Interviewer: The binder covers a hydrophobic patch where helices and a loop meet, edged by charged residues and a tyrosine. The target is a DUF4325 domain-containing protein from Caulobacteraceae: MALDAQTTIQLARDYSAYPAGRYPEDGPYNGQKFRDRYLMPALKRAERVVVDIDGIATLPSSFWEEVWGGLVRKAKLSETTIRERFQVTTTDEDLTNFVNIAWKFVSEEQGRQEKAA

The starting design is an 80-residue minibinder: SPNSPESRALREEFRAIERRLARKYLERQARAGVTSASEQERRAVAHMATFMSREQFLEGFGGNEEALERFLAVMGVTLN

A model of the two together, with the target as the first chain:
């Protein structure tokens, strides 16, 4: 059946305003859980999964890298697919560079995977 | 690699953004006058202390040292 055109995940409200760490041993609001239990199921429901980061209080680099780099490394998605199917958005000019850095994490991991192949 | 010049530059770029975000968070907390905190909040403030100085925390509180000390006590955080 056809997917919805879009779904939006509000990181702060739907998950945590204080996400941290990579794995369950790092805490309950870690990057692995967000990726595997929020992002990946959303891909099954919608053509475009929007992650809205308004309202976050913190955004540690380990969390952010595990989410976006982890889509390549663990979920085995290509950078092309990730850029087609995901969007990160914010209305706060101070947060816009987190969007750019998410894509840098994807590109870096894509490059690492290509070298390892 | 995690130690390459590119990786270090990306981490520093990320850290600069984290500092701006932390500043906004601290300014909101100073206005609210927080008297209690969740475990997540305490851990978040402890994390901020790993990359922000006492002076940067104080800037978020508008230079109000008493308000900053009350906040740190609520969060269970010590600044160096």
């Amino acid at each position: 059946m056809a997917l919805d055109a879009q779904t939006t995940i509000q990181l702060a409200r739907d998950y945590s305003a204080y996400p941290a760490g990579r794995y369950p041993e790092d805490g309950p609001y870690n990057g692995q859980k967000f990726r595997d239990r929020y992002l990946m199921p959303a891909l099954k429901r919608a053509e475009r999964v929007v992650v809205d980061i308004d309202g976050i209080a913190t955004l540690p680099s380990s969390f952010w890298e595990e989410v976006w780099g982890g889509l390549v490394r663990k979920a085995k998605l290509s950078e092309t697919t990730i850029r087609e199917r995901f969007q990160v958005t914010t209305t706060d000019e101070d947060l816009t560079n987190f969007v750019n850095i998410a894509w840098k994490f994807v590109s870096e991991e894509q490059g690492r995977q290509e070298k390892a192949a | 690699s995690p130690n390459s010049p590119e990786s270090r530059a990306l981490r520093e770029e990320f850290r600069a953004i984290e500092r701006r975000l932390a500043r906004k968070y601290l300014e909101r907390q100073a206005r609210a006058g927080v008297t209690s905190a969740s475990e997540q909040e305490r851990r978040a403030v402890a994390h901020m202390a790993t990359f922000m100085s006492r002076e940067q925390f104080l800037e978020g509180f508008g230079g109000n040292e008493e308000a900053l000390e009350r906040f740190l006590a609520v969060m269970g955080v010590t600044l160096n």

How do they fit together?

Designer: Every structure and outcome here is computed, not measured. The binder's first helix lies across the patch, and its second meets the target's loops around Y18 and P60. Each mutant is built from, and compared with, the working design, initially this starting sequence.

Interviewer: Binder N3 sits in a loop, with no lasting hold on the target. Could N3D boost binding?

Designer: No, predicted binding stays about level. The aspartate finds no steady partner either, which probably explains why the added charge matters little. The working design is unchanged.

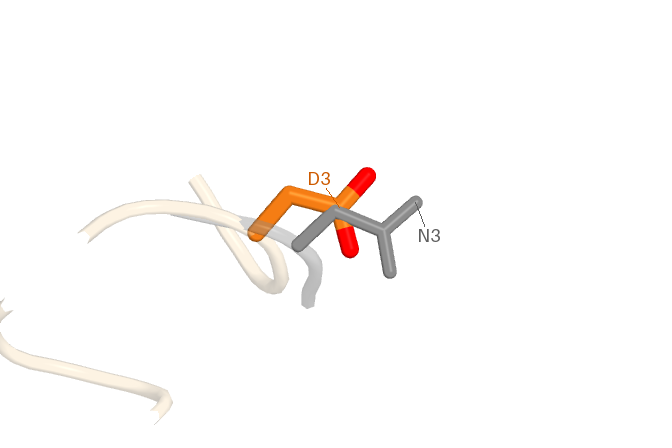
N3D, with the old side chain gray and the new one orange; target residues, otherwise blue, are too distant to appear. In every panel, a dashed line is a polar contact in that particular model; the text goes by what most predictions agree on, which may be fewer bonds.

Interviewer: E41, on the binder's second helix, rests against target Y18 and hydrogen-bonds to it. Is the E41D mutant going to bind worse?

Designer: Yes, it is predicted to be worse, so E41 stays. Aspartate keeps the hydrogen bond but loses the packing. Being a carbon shorter, it probably cannot lie along the ring.

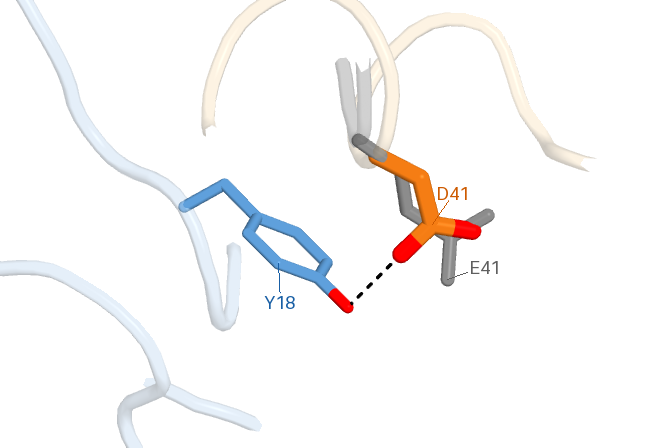
E41D beside target Y18.

Interviewer: Consider L21A, in the first helix. The leucine nestles among target I56, A57, T58, L95 and F98. Does the swap raise, lower or preserve binding?

Designer: It lowers predicted binding and is dropped. Alanine reaches only F98. Binder I17 and M48 pick up target I101 and T58 respectively, but that apparently cannot replace a large side chain filling this hollow.

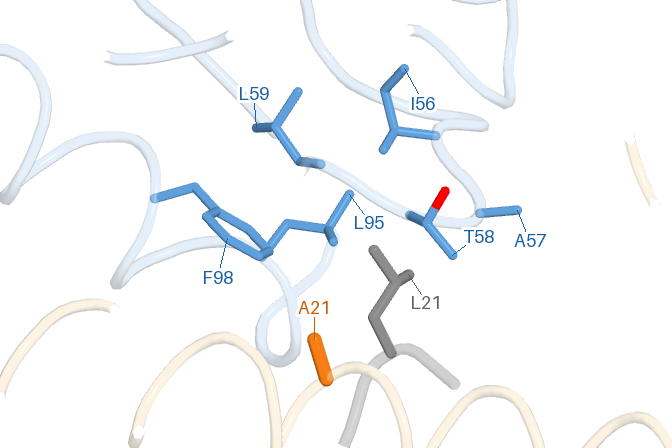
L21A among target I56, A57, T58, L95 and F98.

Interviewer: Binder F14, on the first helix, fits against target L59, P60, S61, W64, F98, I101 and F105, while R43, on the second, grazes target D26. Is F14L/L21F/R43K a gain or a loss, in your view?

Designer: Seemingly a wash in the predictions, and it is not kept. L14 holds only target S61, I101 and F105, F21 adds target D94, and K43 has no steady partner. Binder E18 gains hydrogen bonds to target S61, while binder K24 loses its salt bridge to D94. Gains and losses may cancel, but the swaps cannot be judged separately.

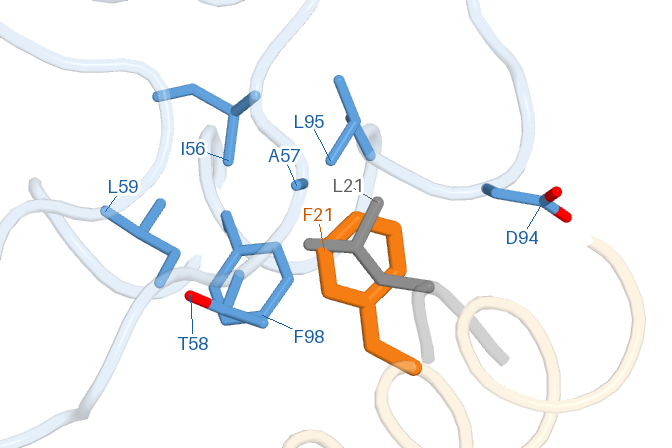
L21F with target I56, A57, T58, D94, L95 and F98.

Interviewer: On the first helix, E13 touches target I101 and pairs with K104, and binder K24 forms salt bridges with target D92 and D94. What does E13I/K24H/E41I do to affinity?

Designer: It sharply reduces predicted affinity and is set aside. No reliable bound arrangement emerges, so there are no new contacts to describe. Giving up those charge pairs along with the hydrogen bond to target Y18 is a plausible cause, though no single swap can be blamed.

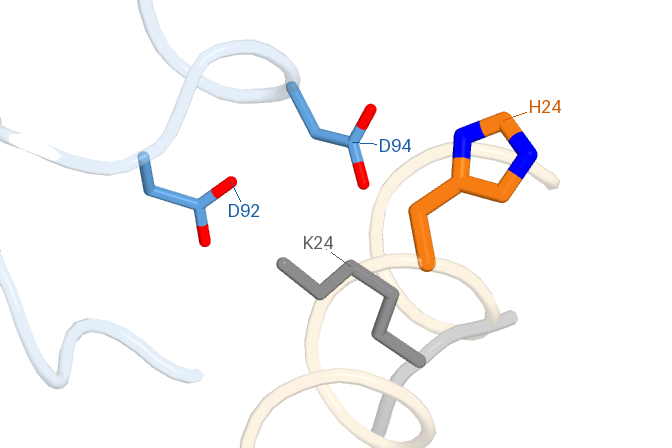
K24H near target D92 and D94.

Interviewer: H47, on the second helix, leans on target P60. Could E13Q/L21G/H47I, which also alters the glutamate and leucine we have discussed, boost binding?

Designer: No, predicted binding falls steeply, and the working design stands. Q13 still touches target I101 and trades the K104 salt bridge for a hydrogen bond. G21 loses the leucine's contacts, and I47 only brushes target A20. New hydrogen bonds to target S61 and R112 do not rescue it. Given L21A, the emptied hollow probably contributes, and glycine may also loosen the helix.

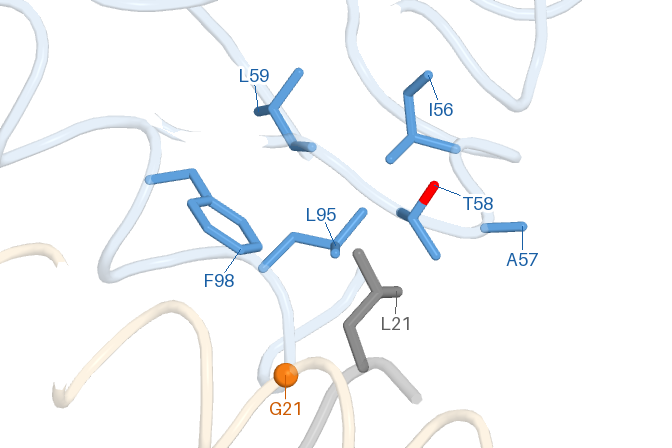
L21G among target I56, A57, T58, L95 and F98.

Interviewer: R20, on the first helix, just skims target D94 and N97. Will the R20Q mutant bind worse?

Designer: No, it is expected to bind about equally. Glutamine makes no lasting contact, and binder I17 gains target I101. The arginine seems to contribute little, but with nothing gained, it stays.

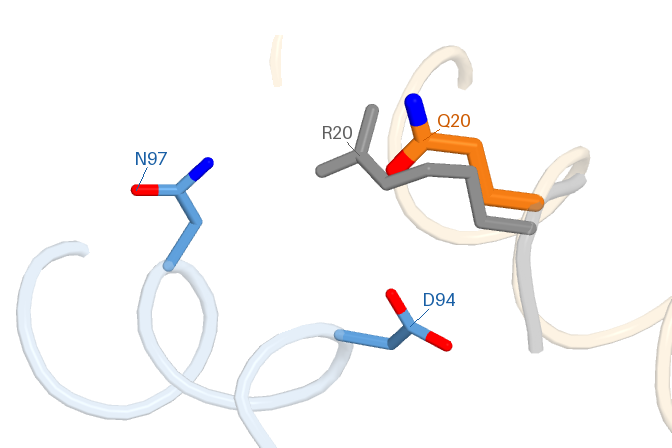
R20Q near target D94 and N97.

Interviewer: Consider R28V, further along that helix, where the arginine lightly touches target A57. Does it raise, lower or preserve binding?

Designer: It raises predicted binding, and R28V enters the working design. Valine has no steady target partner, so the contacts do not explain the gain.

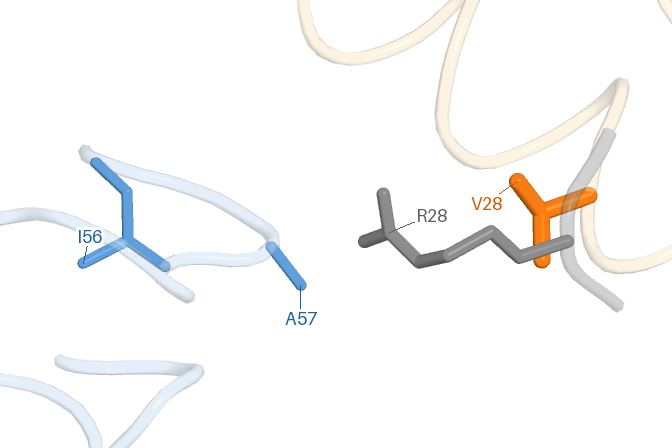
R28V near target I56 and A57.

Interviewer: In this design, binder R43 brushes target G27 and P28. Would you call R43S a gain or a loss?

Designer: A predicted loss, so R43 stays. Serine has no lasting contact, but the arginine's were already faint, and the interface offers no clear reason.

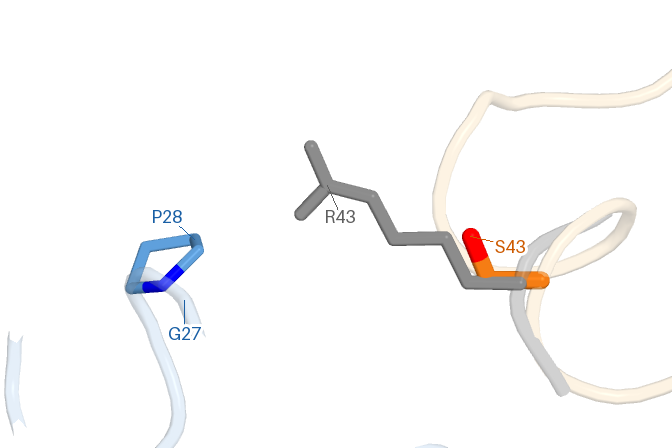
R43S near target G27 and P28.

Interviewer: A44, on the second helix, sits against target Y18. What does A44N do to affinity?

Designer: It greatly reduces modelled affinity and is discarded. Asparagine still touches Y18 and adds packing and a hydrogen bond with target T58, while binder L21 loses target I56. A larger polar group may crowd this spot, or cost more to strip of water than its hydrogen bond repays.

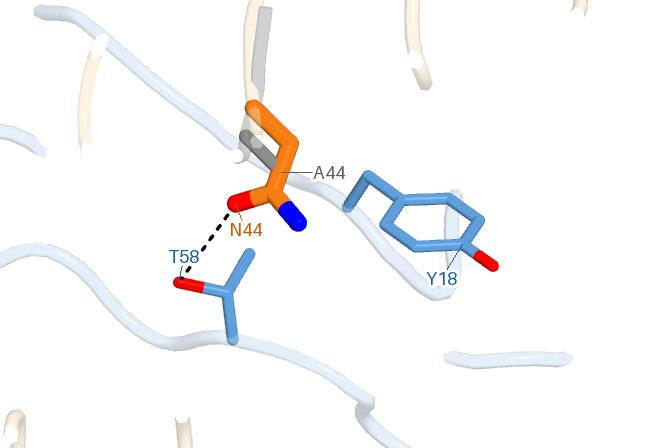
A44N with target Y18 and T58.

Interviewer: Binder K24 pairs with target D92 and D94. Could K24R boost binding?

Designer: Yes, it is predicted to, and it joins R28V in the working design. Arginine keeps both salt bridges and also lies against D94, although binder L21 loses target I56. Its broad, flat charged group may span the two carboxylates better than lysine's tip.

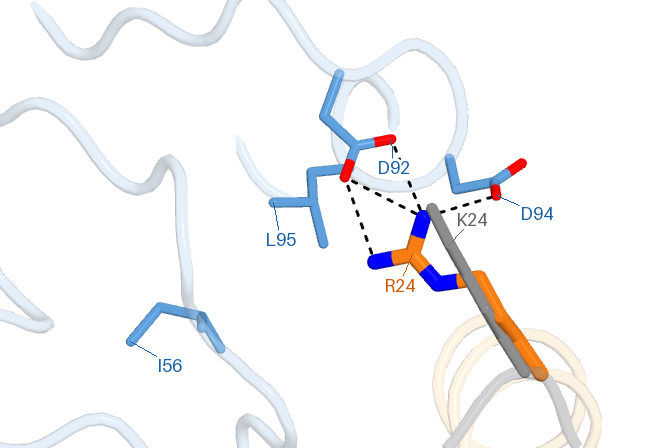
K24R with target I56, D92, D94 and L95.

Interviewer: I17, on the first helix, now contacts target N97, F98 and I101. Is I17N going to bind worse?

Designer: No, about equally by prediction, so the working design is unchanged. Asparagine gives up I101, stays against N97 and F98, and hydrogen-bonds to N97. The polar bond may offset the lost hydrophobic contact. Near the binder's start, P5 and E6 lose contacts with the target, both attractive and repulsive.

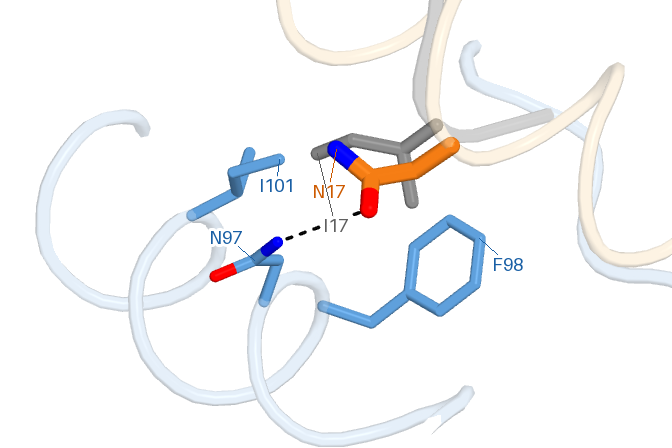
I17N with target N97, F98 and I101.

Interviewer: Consider Y25K. This first-helix tyrosine lies against target Y18 and A57. Does binding rise, fall or hold?

Designer: Predicted binding falls a long way, and Y25 stays. Lysine hydrogen-bonds to Y18 but loses the packing against both residues. A thin, flexible, charged chain is probably a poor substitute for the ring's broad face.

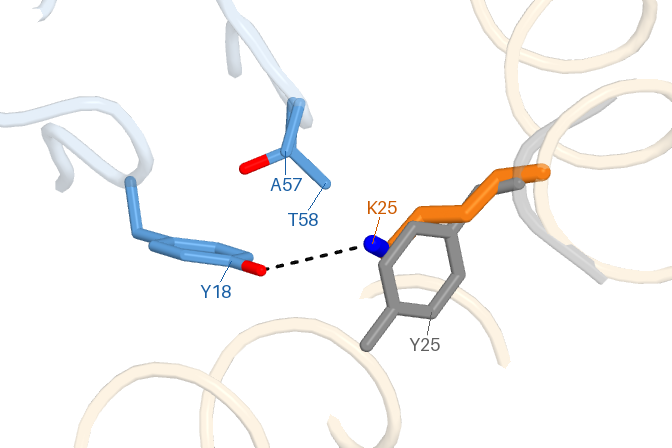
Y25K with target Y18, A57 and T58.

Interviewer: Binder F14 still occupies the patch around target W64, F98 and F105. Is F14E a gain or a loss?

Designer: A large predicted loss, and it is not kept. Glutamate hydrogen-bonds to target S61 and touches S61, I101 and F105, but lets go of L59, P60, W64 and F98. Leucine gives up the same contacts in a mutant that holds level, so burying a charge is the likelier problem, although that mutant's other swaps blur the comparison.

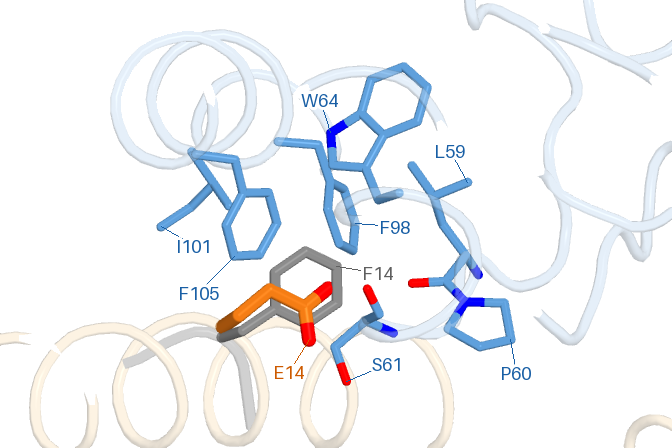
F14E among target S61, W64, F98, I101 and F105.

Interviewer: Binder R24 bridges target D92 and D94. What does R24I do to affinity?

Designer: It cuts computed affinity severely, so R24 remains. Isoleucine still touches D94, but both salt bridges vanish. With lysine serviceable and arginine better, this acidic pair appears to need a positive partner.

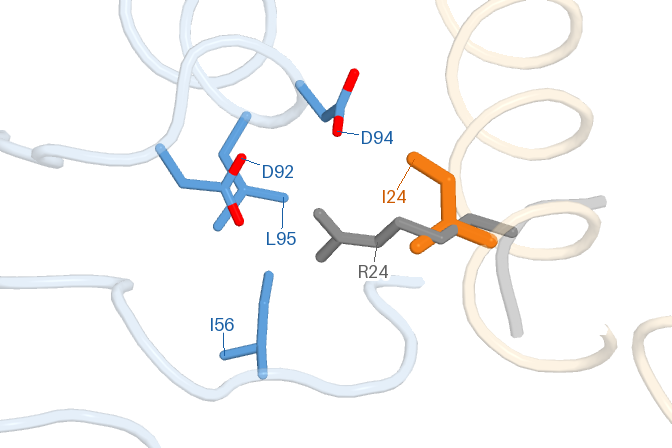
R24I with target I56, D92, D94 and L95.

Interviewer: Binder N3 has no steady partner, F14 fills the hydrophobic patch, and I17 meets target N97, F98 and I101. Could N3D/F14Y/I17N boost binding?

Designer: Yes, predicted binding improves, and this becomes the working design. Y14 keeps all the phenylalanine's contacts and adds a hydrogen bond to the backbone of target L59. N17 again bonds to target N97, and D3 stays free. Binder R11 gains a salt bridge to target E108, though it also nears the like-charged R112. Tyrosine is a tempting explanation, since the other swaps are each about neutral alone, but F14Y is not isolated, so the credit belongs to the combination.

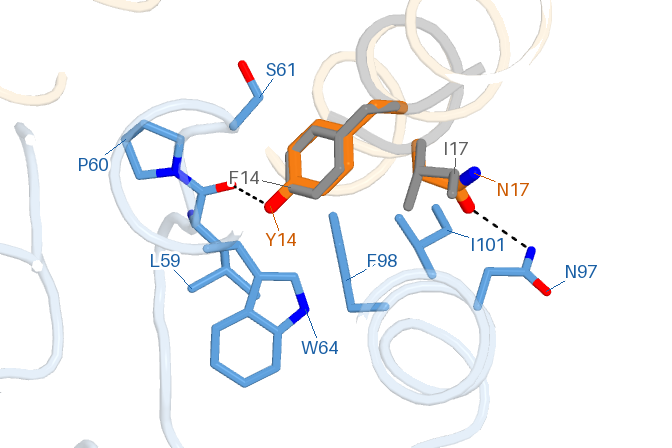
F14Y/I17N with target L59, W64, N97, F98 and I101.

Interviewer: Which design comes out best overall?

Designer: The one carrying N3D/F14Y/I17N/K24R/R28V, which has a confidently modelled interface and is predicted to bind far better than the start: SPDSPESRALREEYRANERRLARRYLEVQARAGVTSASEQERRAVAHMATFMSREQFLEGFGGNEEALERFLAVMGVTLN

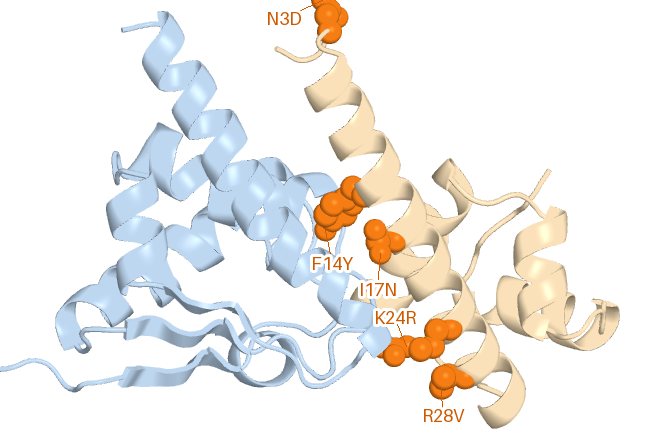
The final complex, with the target pale blue, the binder pale orange and side chains that differ from the start as orange spheres.

Interviewer: What does this target want from a binder?

Designer: The predictions favor a first helix with bulky side chains at its center. Binder position 14 suits an aromatic ring against target W64, F98 and F105, with tyrosine also reaching the L59 backbone. Position 21 suits a large hydrophobic residue such as leucine, and position 25 a tyrosine against target Y18 and A57. Position 24 favors a positive charge, preferably arginine, facing target D92 and D94. Binder E13 pairs with target K104, though its separate worth is untested.

On the second helix, they favor a small alanine at 44 and glutamate's full reach at 41, both against target Y18. Valine at binder position 28 and arginine at 43 are preferred for reasons the contacts leave open, while 3, 17 and 20 tolerate the polar swaps tried.

They argue against a negative charge at 14, shrinking 21, removing the charge at 24, trading the ring at 25 for lysine, or putting asparagine at 44. On this surface, a new hydrogen bond is not expected to make up for lost packing or a poor fit.